Design review of a nanobody against serine acetyltransferase

The target is serine acetyltransferase from Enterobacteriaceae.

Target sequence: MLKKNAYDFLIRCLSDEVIRSPRPFSWFKTIHCGLKCADRRFYFWYRIWGYIYKTNTGFIHKFSMKRLNRLNHQYAIDIAPDAVIGEGFRIRHFPGIVIRPGCIIGKKVVLRQNTTIGSKTFNGEGTVIIGDHVDIGANSFILGDINIGSNVTIGAMSFIDKDIPDNHTVYTVKSNKTYLTKNMDNQQSAISNQQSAITTII

Starting nanobody, numbered sequentially rather than by an antibody scheme: QVQLVESGGGLVQPGGSLRLSCVASGFTSSDTYDNWFRQAPGKEREFVAGVYEKVGTRYYADSVKGRFTVSRDDAKNTVYLQMNSLKPEDTGVYYCKRYDFRERKTLWGQGTQVTVSS

Folding the sequences together gives this model.
Amino acid sequence: MLKKNAYDFLIRCLSDEVIRSPRPFSWFKTIHCGLKCADRRFYFWYRIWGYIYKTNTGFIHKFSMKRLNRLNHQYAIDIAPDAVIGEGFRIRHFPGIVIRPGCIIGKKVVLRQNTTIGSKTFNGEGTVIIGDHVDIGANSFILGDINIGSNVTIGAMSFIDKDIPDNHTVYTVKSNKTYLTKNMDNQQSAISNQQSAITTII
Amino acid sequence: QVQLVESGGGLVQPGGSLRLSCVASGFTSSDTYDNWFRQAPGKEREFVAGVYEKVGTRYYADSVKGRFTVSRDDAKNTVYLQMNSLKPEDTGVYYCKRYDFRERKTLWGQGTQVTVSS
Repeated sequence: MLKKNAYDFLIRCLSDEVIRSPRPFSWFKTIHCGLKCADRRFYFWYRIWGYIYKTNTGFIHKFSMKRLNRLNHQYAIDIAPDAVIGEGFRIRHFPGIVIRPGCIIGKKVVLRQNTTIGSKTFNGEGTVIIGDHVDIGANSFILGDINIGSNVTIGAMSFIDKDIPDNHTVYTVKSNKTYLTKNMDNQQSAISNQQSAITTII
Repeated sequence: QVQLVESGGGLVQPGGSLRLSCVASGFTSSDTYDNWFRQAPGKEREFVAGVYEKVGTRYYADSVKGRFTVSRDDAKNTVYLQMNSLKPEDTGVYYCKRYDFRERKTLWGQGTQVTVSS
């Protein structure tokens, strides 16, 4: 029963992330896409080694853990092998994603660079649970023990440590403080004479 | 009314075994993430083991790997923790915790005492 559930999950993940087609699952298509398509390659190996990691013991388990660690290094990320990420997830920009053990993340989640999902403590206490169709802005921190619902949008540079209901948008309010630099006799105040609103898209 | 009830705790000698049970009642969904936590006197509650049966995943704290096994019986709506080779540092109150993905709710049991002593 455990291995069947893990295999069914693997097939759903590969279908949504590697094949990306409503047609019946095909190992030949999956391997072809996984090896030939650079934008599918991470998901192919992540899901294959993740399955082997979960369903084996001894040497094969340890080997799969080495493969997952190498994959993390290759993409400059740190996704715990024990983390669960549902089918159809997308990483927009890889570097700096950290997902700690015990995180349960739903389907169709979008992740971006420099995003941390995990426990508030180094002891690993608490669980982060994230629903389906969650869009997570870059440079965000999601720290458990919390439940985030489905159809949630998290703004860039957000610090999330409280539950978020379904169908909500959340962001952390940000503000700038600007001061004249001390002891700059020839420096003009650039703030009072120029107004420019620049939105940084990440 | 939904609830979680732990049982199977007791006093056991070092090296012995216990099997804890967590019976879930009032739940209608099988899409649940089930955990065991423990708390020794004067210490914070710590993760012990977890199971997400829908995707076939089991989790263990490093301190219990190879000694404890978490399992689930869907027909009885019961989660088990088989504890082998018990050590005095395993002493504490053991809690089950369940997250129900359908109801979006977390529940805790009331705990069962495990004491490992000569």

All structures and outcomes described here were predicted by computation, and none was measured.

Design 1. The binder received arginine in place of Tyr52, a CDR2 residue that rested against the target's Val84 and Ile104. The model suggested that this replacement hindered recognition of the target, and the starting design remained the running best. The variant could not be placed with confidence, so its contacts were unknown. A flexible, charged side chain was probably a poor substitute for an aromatic ring against two hydrophobic residues.

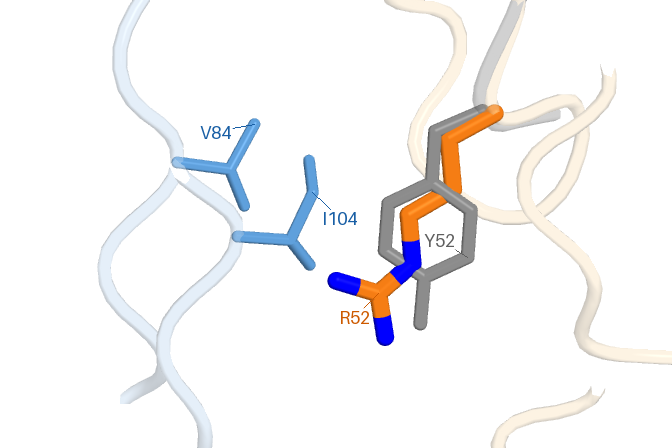
Arginine in place of Tyr52, overlaid on the earlier pose near the target's Val84 and Ile104, with the old side chain gray, the new one orange and target residues blue. Only one of the repeated predictions is pictured each time, with dashes for its possible hydrogen bonds; some don't hold up in repeat predictions, and the text doesn't count them.

Design 2. This design put phenylalanine in place of Asn35, a CDR1 residue with no consistent target contact. The model indicated impaired binding, and the replacement was dropped. No reliable complex emerged, and the contacts did not explain the loss. The large ring may have crowded neighboring side chains.

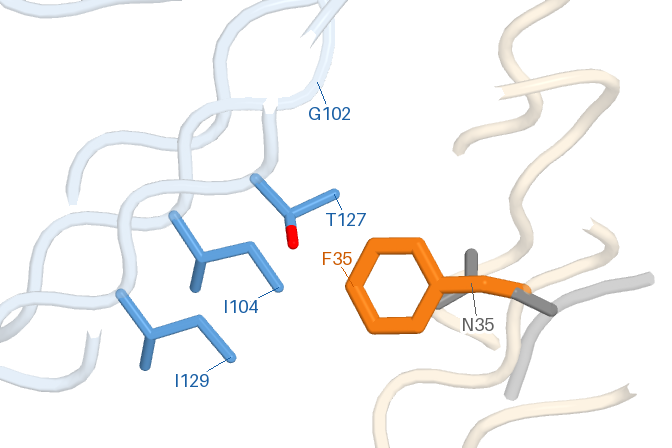
Phenylalanine in place of Asn35, with the target's Gly102, Ile104, Thr127 and Ile129.

Design 3. Three replacements came together: serine in place of Val55 and isoleucine in place of Arg58 in CDR2, and valine in place of Thr106 in CDR3. Val55 had packed against the target's Phe9 and Val84, Arg58 had leaned on its Leu2, and Thr106 had formed a hydrogen bond with its Asn147. Predicted affinity turned out lower, and none of the three was kept. The binding geometry was uncertain. Serine offered less hydrophobic surface and valine lacked threonine's hydroxyl, so either could have mattered, but no single replacement could be blamed.

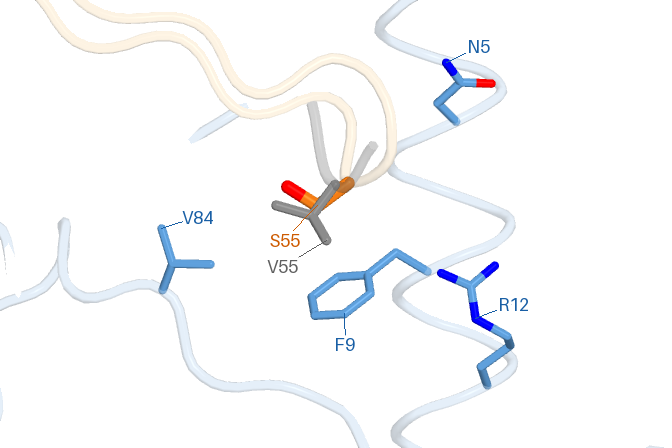
Serine in place of Val55, with the target's Asn5, Phe9, Arg12 and Val84.

Design 4. The binder carried glycine in place of Val55, which had touched the target's Phe9 and Val84, and lysine in place of Arg58, which had touched its Leu2. Compared with the running best, it showed a predicted loss of affinity and was set aside. The model settled on no dependable arrangement. Lysine preserved the charge, whereas glycine removed a side chain and could have loosened the loop. Together with design 3, this suggested that Val55's hydrophobic contact mattered, although position 58 had changed both times.

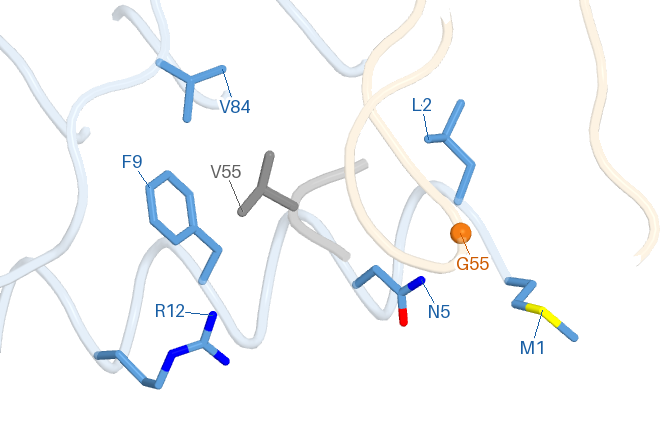
Glycine in place of Val55, overlaid on the earlier pose with the target's Met1, Leu2, Asn5, Phe9, Arg12 and Val84.

Design 5. This design had histidine in place of Tyr52, the residue lying against the target's Val84 and Ile104. The variant registered a predicted drop in affinity, so tyrosine stayed. Its position on the target was unresolved. Histidine is aromatic but smaller and more polar, and the result implied that a ring alone was not enough for this hydrophobic patch.

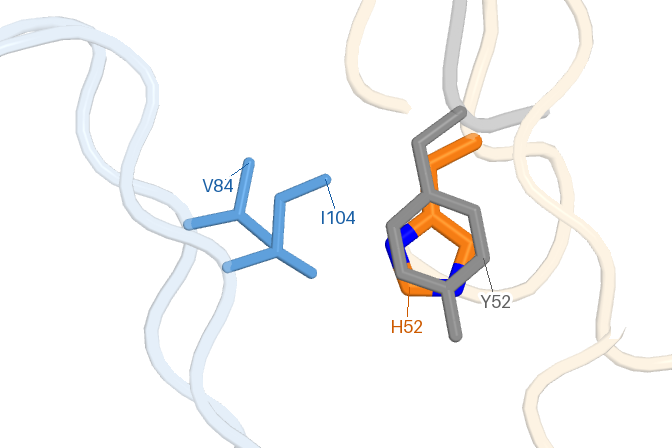
Histidine in place of Tyr52, with the target's Val84 and Ile104.

Design 6. The single replacement was aspartate in place of Arg58, which had leaned on the target's Leu2. The variant's predicted affinity increased, and it became the running best. Asp58 also lay against Leu2, so the contacts did not account for the gain. Reversing the charge may have suited the target's nearby N-terminal segment, which includes Lys3 and Lys4, but no salt bridge was seen.

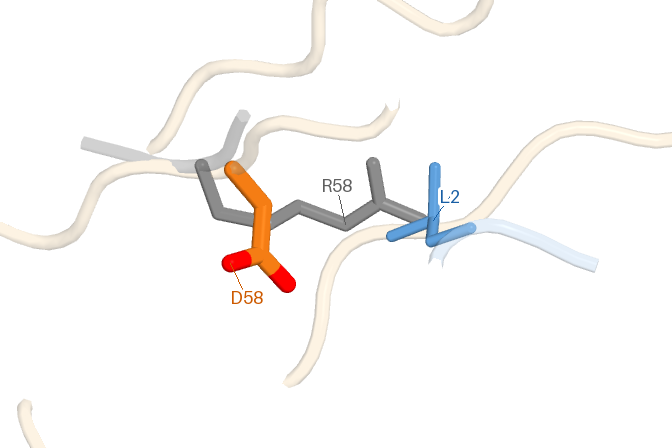
Aspartate in place of Arg58, with the target's Leu2.

Design 7. This design combined threonine in place of Val51, aspartate in place of Gly56 and lysine in place of Arg104. In CDR2, Val51 had packed against the target's Leu2, while Gly56 had only grazed its Leu2, Asn5 and Ala6. In CDR3, Arg104 had lain against the target's Gly149 and Asp166, with a hydrogen bond to Ser150 and a salt bridge to Asp166. The model suggested that the combination greatly hindered recognition, and it was discarded. No trustworthy pose was found. A polar hydroxyl at position 51 may have disturbed hydrophobic packing, but this design could not separate the three effects.

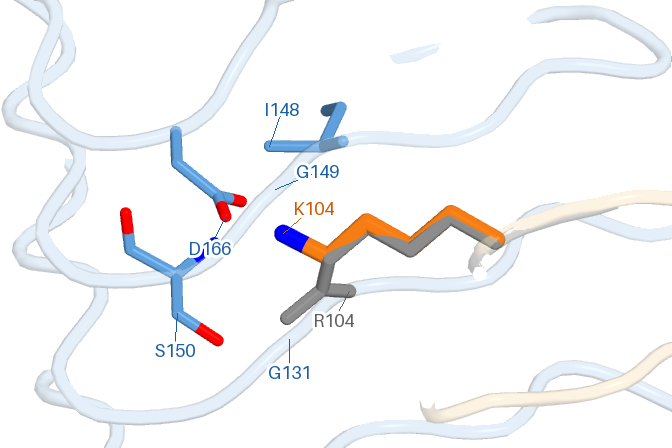
Lysine in place of Arg104, overlaid on the earlier pose with the target's Gly131, Ile148, Gly149, Ser150 and Asp166.

Design 8. The binder received asparagine in place of Phe101, a CDR3 residue that covered the target's Ile104 and Ile129. The prediction was for impaired binding, and phenylalanine was retained. The variant had no well-defined placement. A small polar amide probably could not bury the two isoleucines, both on strands of the target, as the ring had.

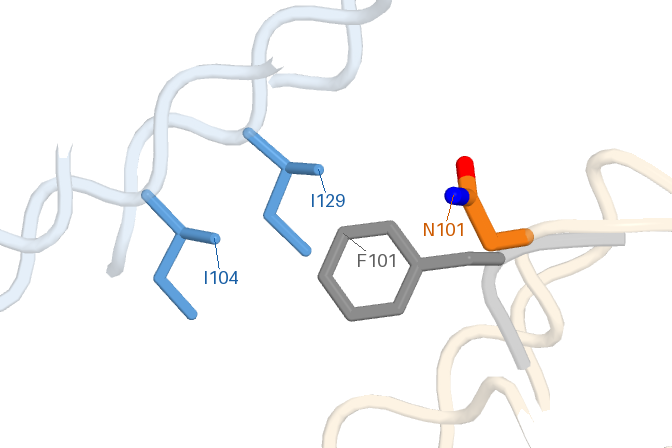
Asparagine in place of Phe101, with the target's Ile104 and Ile129.

Design 9. The replacements were histidine in place of Val51, which had contacted the target's Leu2, and serine in place of Tyr99, a CDR3 residue resting on its Ile129 and Asn147. Predicted affinity turned out much lower, and the running best stood. The modelled complex was too uncertain to interpret. Serine removed a broad aromatic surface, while histidine put a bulkier, polar group at a hydrophobic position. Either or both could have caused the loss.

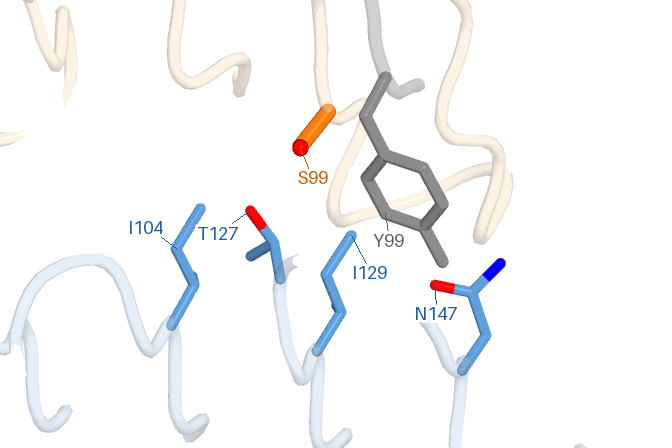
Serine in place of Tyr99, with the target's Ile104, Thr127, Ile129 and Asn147.

Design 10. This design had serine in place of Gly56, threonine in place of Tyr59 and asparagine in place of Arg104. Gly56 had brushed the target's Leu2, Asn5 and Ala6. Tyr59, in CDR2, had packed against the target's Asp82 and hydrogen-bonded to its backbone. Arg104 had engaged the target's Gly149, Ser150 and Asp166. Against the running best, the binder showed a large predicted loss of affinity, and nothing was carried forward. Its contacts could not be assigned. Neutral asparagine could not form the salt bridge with Asp166, which was one plausible cause, though the other replacements may have contributed.

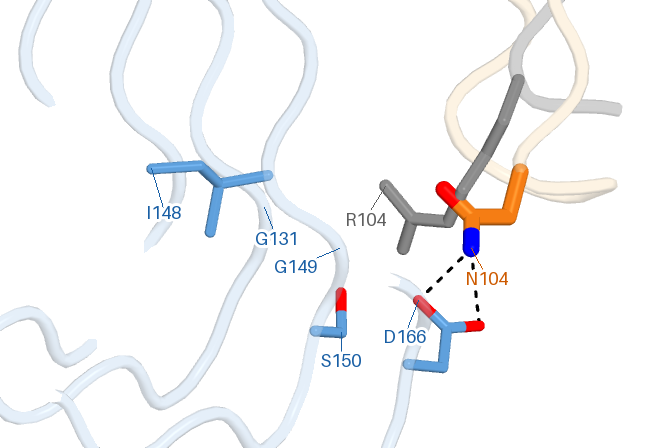
Asparagine in place of Arg104, with the target's Gly131, Ile148, Gly149, Ser150 and Asp166.

Design 11. The binder carried methionine in place of Tyr59, which had lain against the target's Asp82 and bonded to its backbone. The variant gave a predicted gain in affinity and became the running best, with Asp58 retained. Met59 still packed against Asp82 but made no hydrogen bond, so that bond appeared dispensable. A flexible, nonpolar side chain may have fitted better beside the target's Val84 and Ile104.

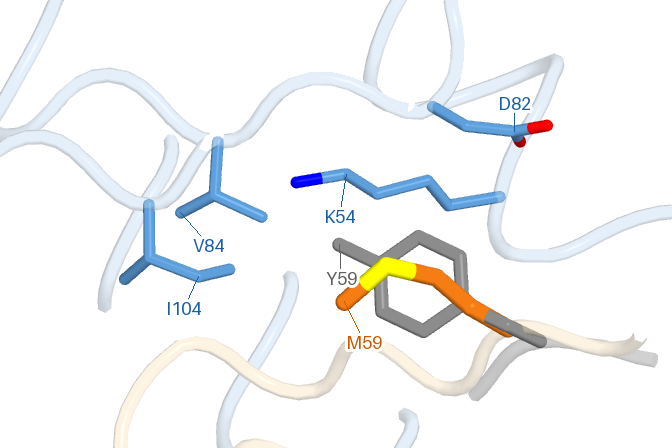
Methionine in place of Tyr59, with the target's Lys54, Asp82, Val84 and Ile104.

Design 12. Two CDR2 replacements were paired: alanine in place of the binder's Lys54, which had only skimmed the target's Asn5 and Arg12, and serine in place of Thr57, which had packed against the target's Lys54 and Val84. Predicted affinity increased, and both entered the running best. Ala54 kept the same faint contacts, Ser57 only lightly touched the target's Leu2, Lys54 and Val84, and the binder's Arg104 gained packing against the target's Asp166. These shifts gave no clear explanation. Smaller side chains may have let the loop settle more easily, but neither replacement was tested alone.

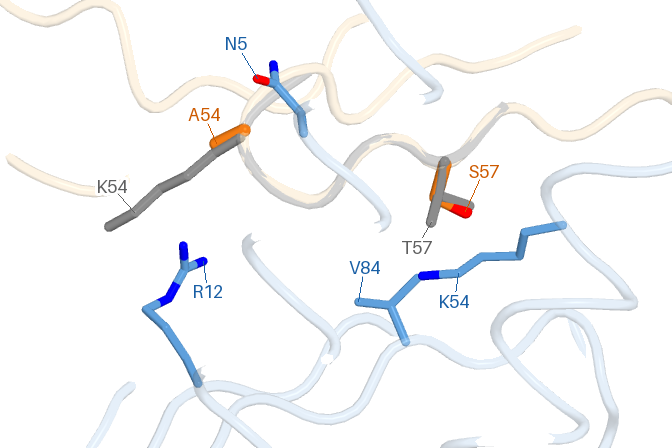
Serine in place of Thr57 and alanine in place of the binder's Lys54, with the target's Asn5, Arg12, Lys54 and Val84.

Design 13. The sole replacement was aspartate in place of Gly56, which had made glancing contact with the target's Leu2, Asn5, Ala6 and Lys54. The model suggested that it enhanced recognition, and it joined the running best. Asp56 packed against the target's Lys3, Asn5 and Ala6 and hydrogen-bonded to the backbone of the last two. Those two lie at the start of a helix, where exposed amide groups welcome a carboxylate, so Asp56 probably acted as a helix cap.

Elsewhere, the binder's Tyr33 gained a hydrogen bond to the backbone of the target's Gly102 and contact with its Thr127, and the binder's Phe47 met Gly102. Asp58 no longer packed on the target's Leu2, nor Arg104 on its Asp166. The same aspartate had been part of design 7, so that loss likely arose from the accompanying replacements or the different background.

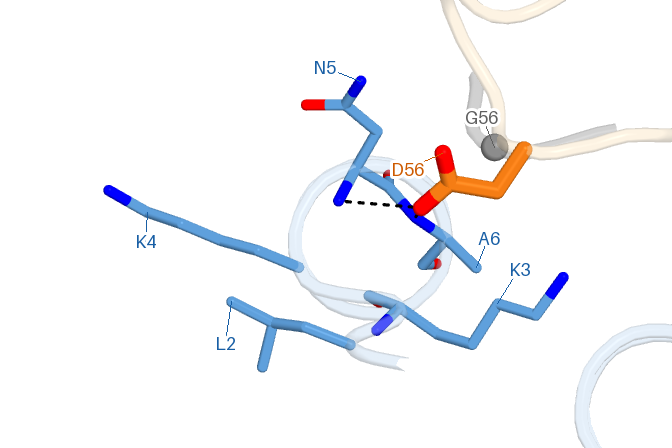
Aspartate in place of Gly56, with the target's Leu2, Lys3, Lys4, Asn5 and Ala6.

Design 14. This design put tryptophan in place of Tyr52, which had rested on the target's Val84 and Ile104, and glutamine in place of Asp56, which had touched its Lys3 and bonded to the backbone of its Asn5 and Ala6. The model indicated severely impaired binding, and both were rejected. No convincing pose was obtained. Tryptophan may have been too bulky, and the longer, uncharged glutamine may have capped the helix poorly, but their effects could not be told apart.

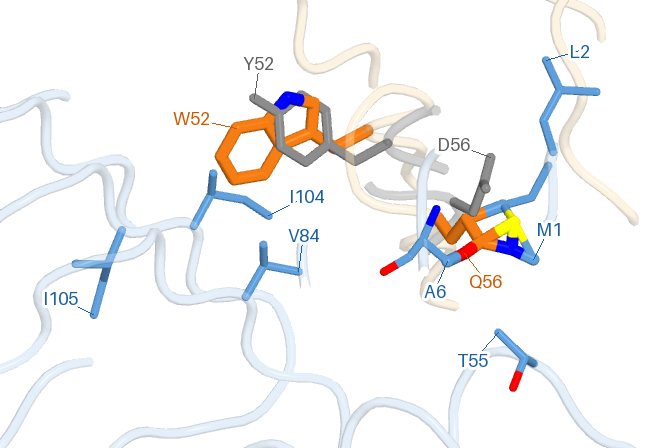
Glutamine in place of Asp56 and tryptophan in place of Tyr52, with the target's Met1, Leu2, Ala6, Thr55, Val84, Ile104 and Ile105.

Design 15. The binder received lysine in place of Ala54, restoring the original residue, along with serine in place of Arg102 and lysine in place of Arg104 in CDR3. Ala54 had just grazed the target's Asn5, Arg102 had no persistent contact, and Arg104 had formed a salt bridge with the target's Asp166. Predicted affinity turned out higher, and all three were kept. The binder's Lys54 still only grazed Asn5, Ser102 made no lasting contact, and Lys104 preserved the salt bridge.

Other binder residues shifted. Phe37 gained contact with the target's Asp145, Arg45 a backbone hydrogen bond with its Lys120, and Ser57 a hydrogen bond with its Lys54. Tyr33 lost contact with the target's Thr127, and Lys97 lost its salt bridge with Asp145. The gain could not be assigned to one replacement. Lysine did appear tolerable at position 104, which left threonine at position 51 as the leading, though unproven, suspect in design 7.

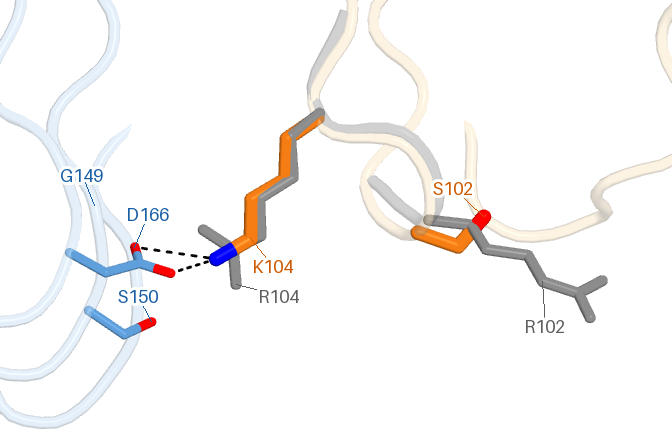
Lysine in place of Arg104 and serine in place of Arg102, with the target's Gly149, Ser150 and Asp166.

Design 15 was the best overall, with a confidently modelled interface and a far better predicted outcome than the starting nanobody. It differed from the start at Asp56, Ser57, Asp58, Met59, Ser102 and Lys104.

Final sequence: QVQLVESGGGLVQPGGSLRLSCVASGFTSSDTYDNWFRQAPGKEREFVAGVYEKVDSDMYADSVKGRFTVSRDDAKNTVYLQMNSLKPEDTGVYYCKRYDFSEKKTLWGQGTQVTVSS

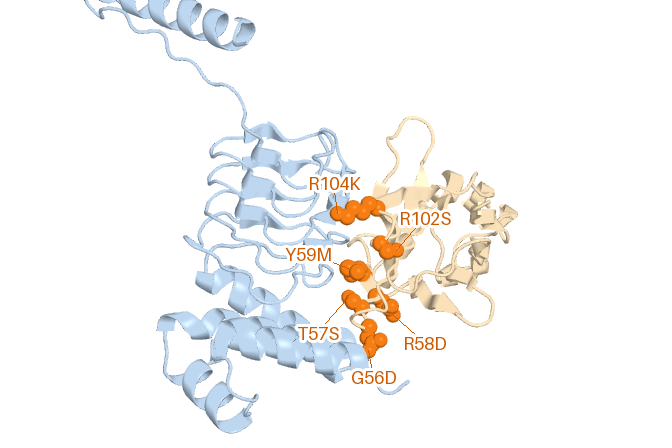
The whole final complex, with the target pale blue, the binder pale orange and side chains that differ from the start as orange spheres.

For this target, the predictions favored hydrophobic coverage of Phe9, Val84, Ile104 and Ile129. The binder supplied it through Tyr33, Tyr52, Val55, Met59, Tyr99 and Phe101. The clearest evidence came from single replacements, which favored tyrosine at position 52, phenylalanine at 101 and methionine at 59. Support for Val51, Val55 and Tyr99 came only from combined changes.

Around that core, the predictions favored aspartate at binder position 56, bonded in the final model to the backbone of the target's Lys4, Asn5 and Ala6, and aspartate over arginine at 58. They were also consistent with a positive side chain at 104 facing the target's Asp166, and hydroxyls at 57 and 106 for its Lys54 and Asn147. The binder's framework contributed too, although it was never varied: Phe37 and Phe47 lay against the target's Thr127, while Asp62 and Lys65 formed salt bridges with its Arg100 and Asp82, respectively.

The predictions disfavored arginine or histidine at binder position 52, asparagine at 101 and phenylalanine at 35. Less directly, they argued against making 51 polar, shrinking 55 or 99, neutralizing 104, or pairing tryptophan at 52 with glutamine at 56.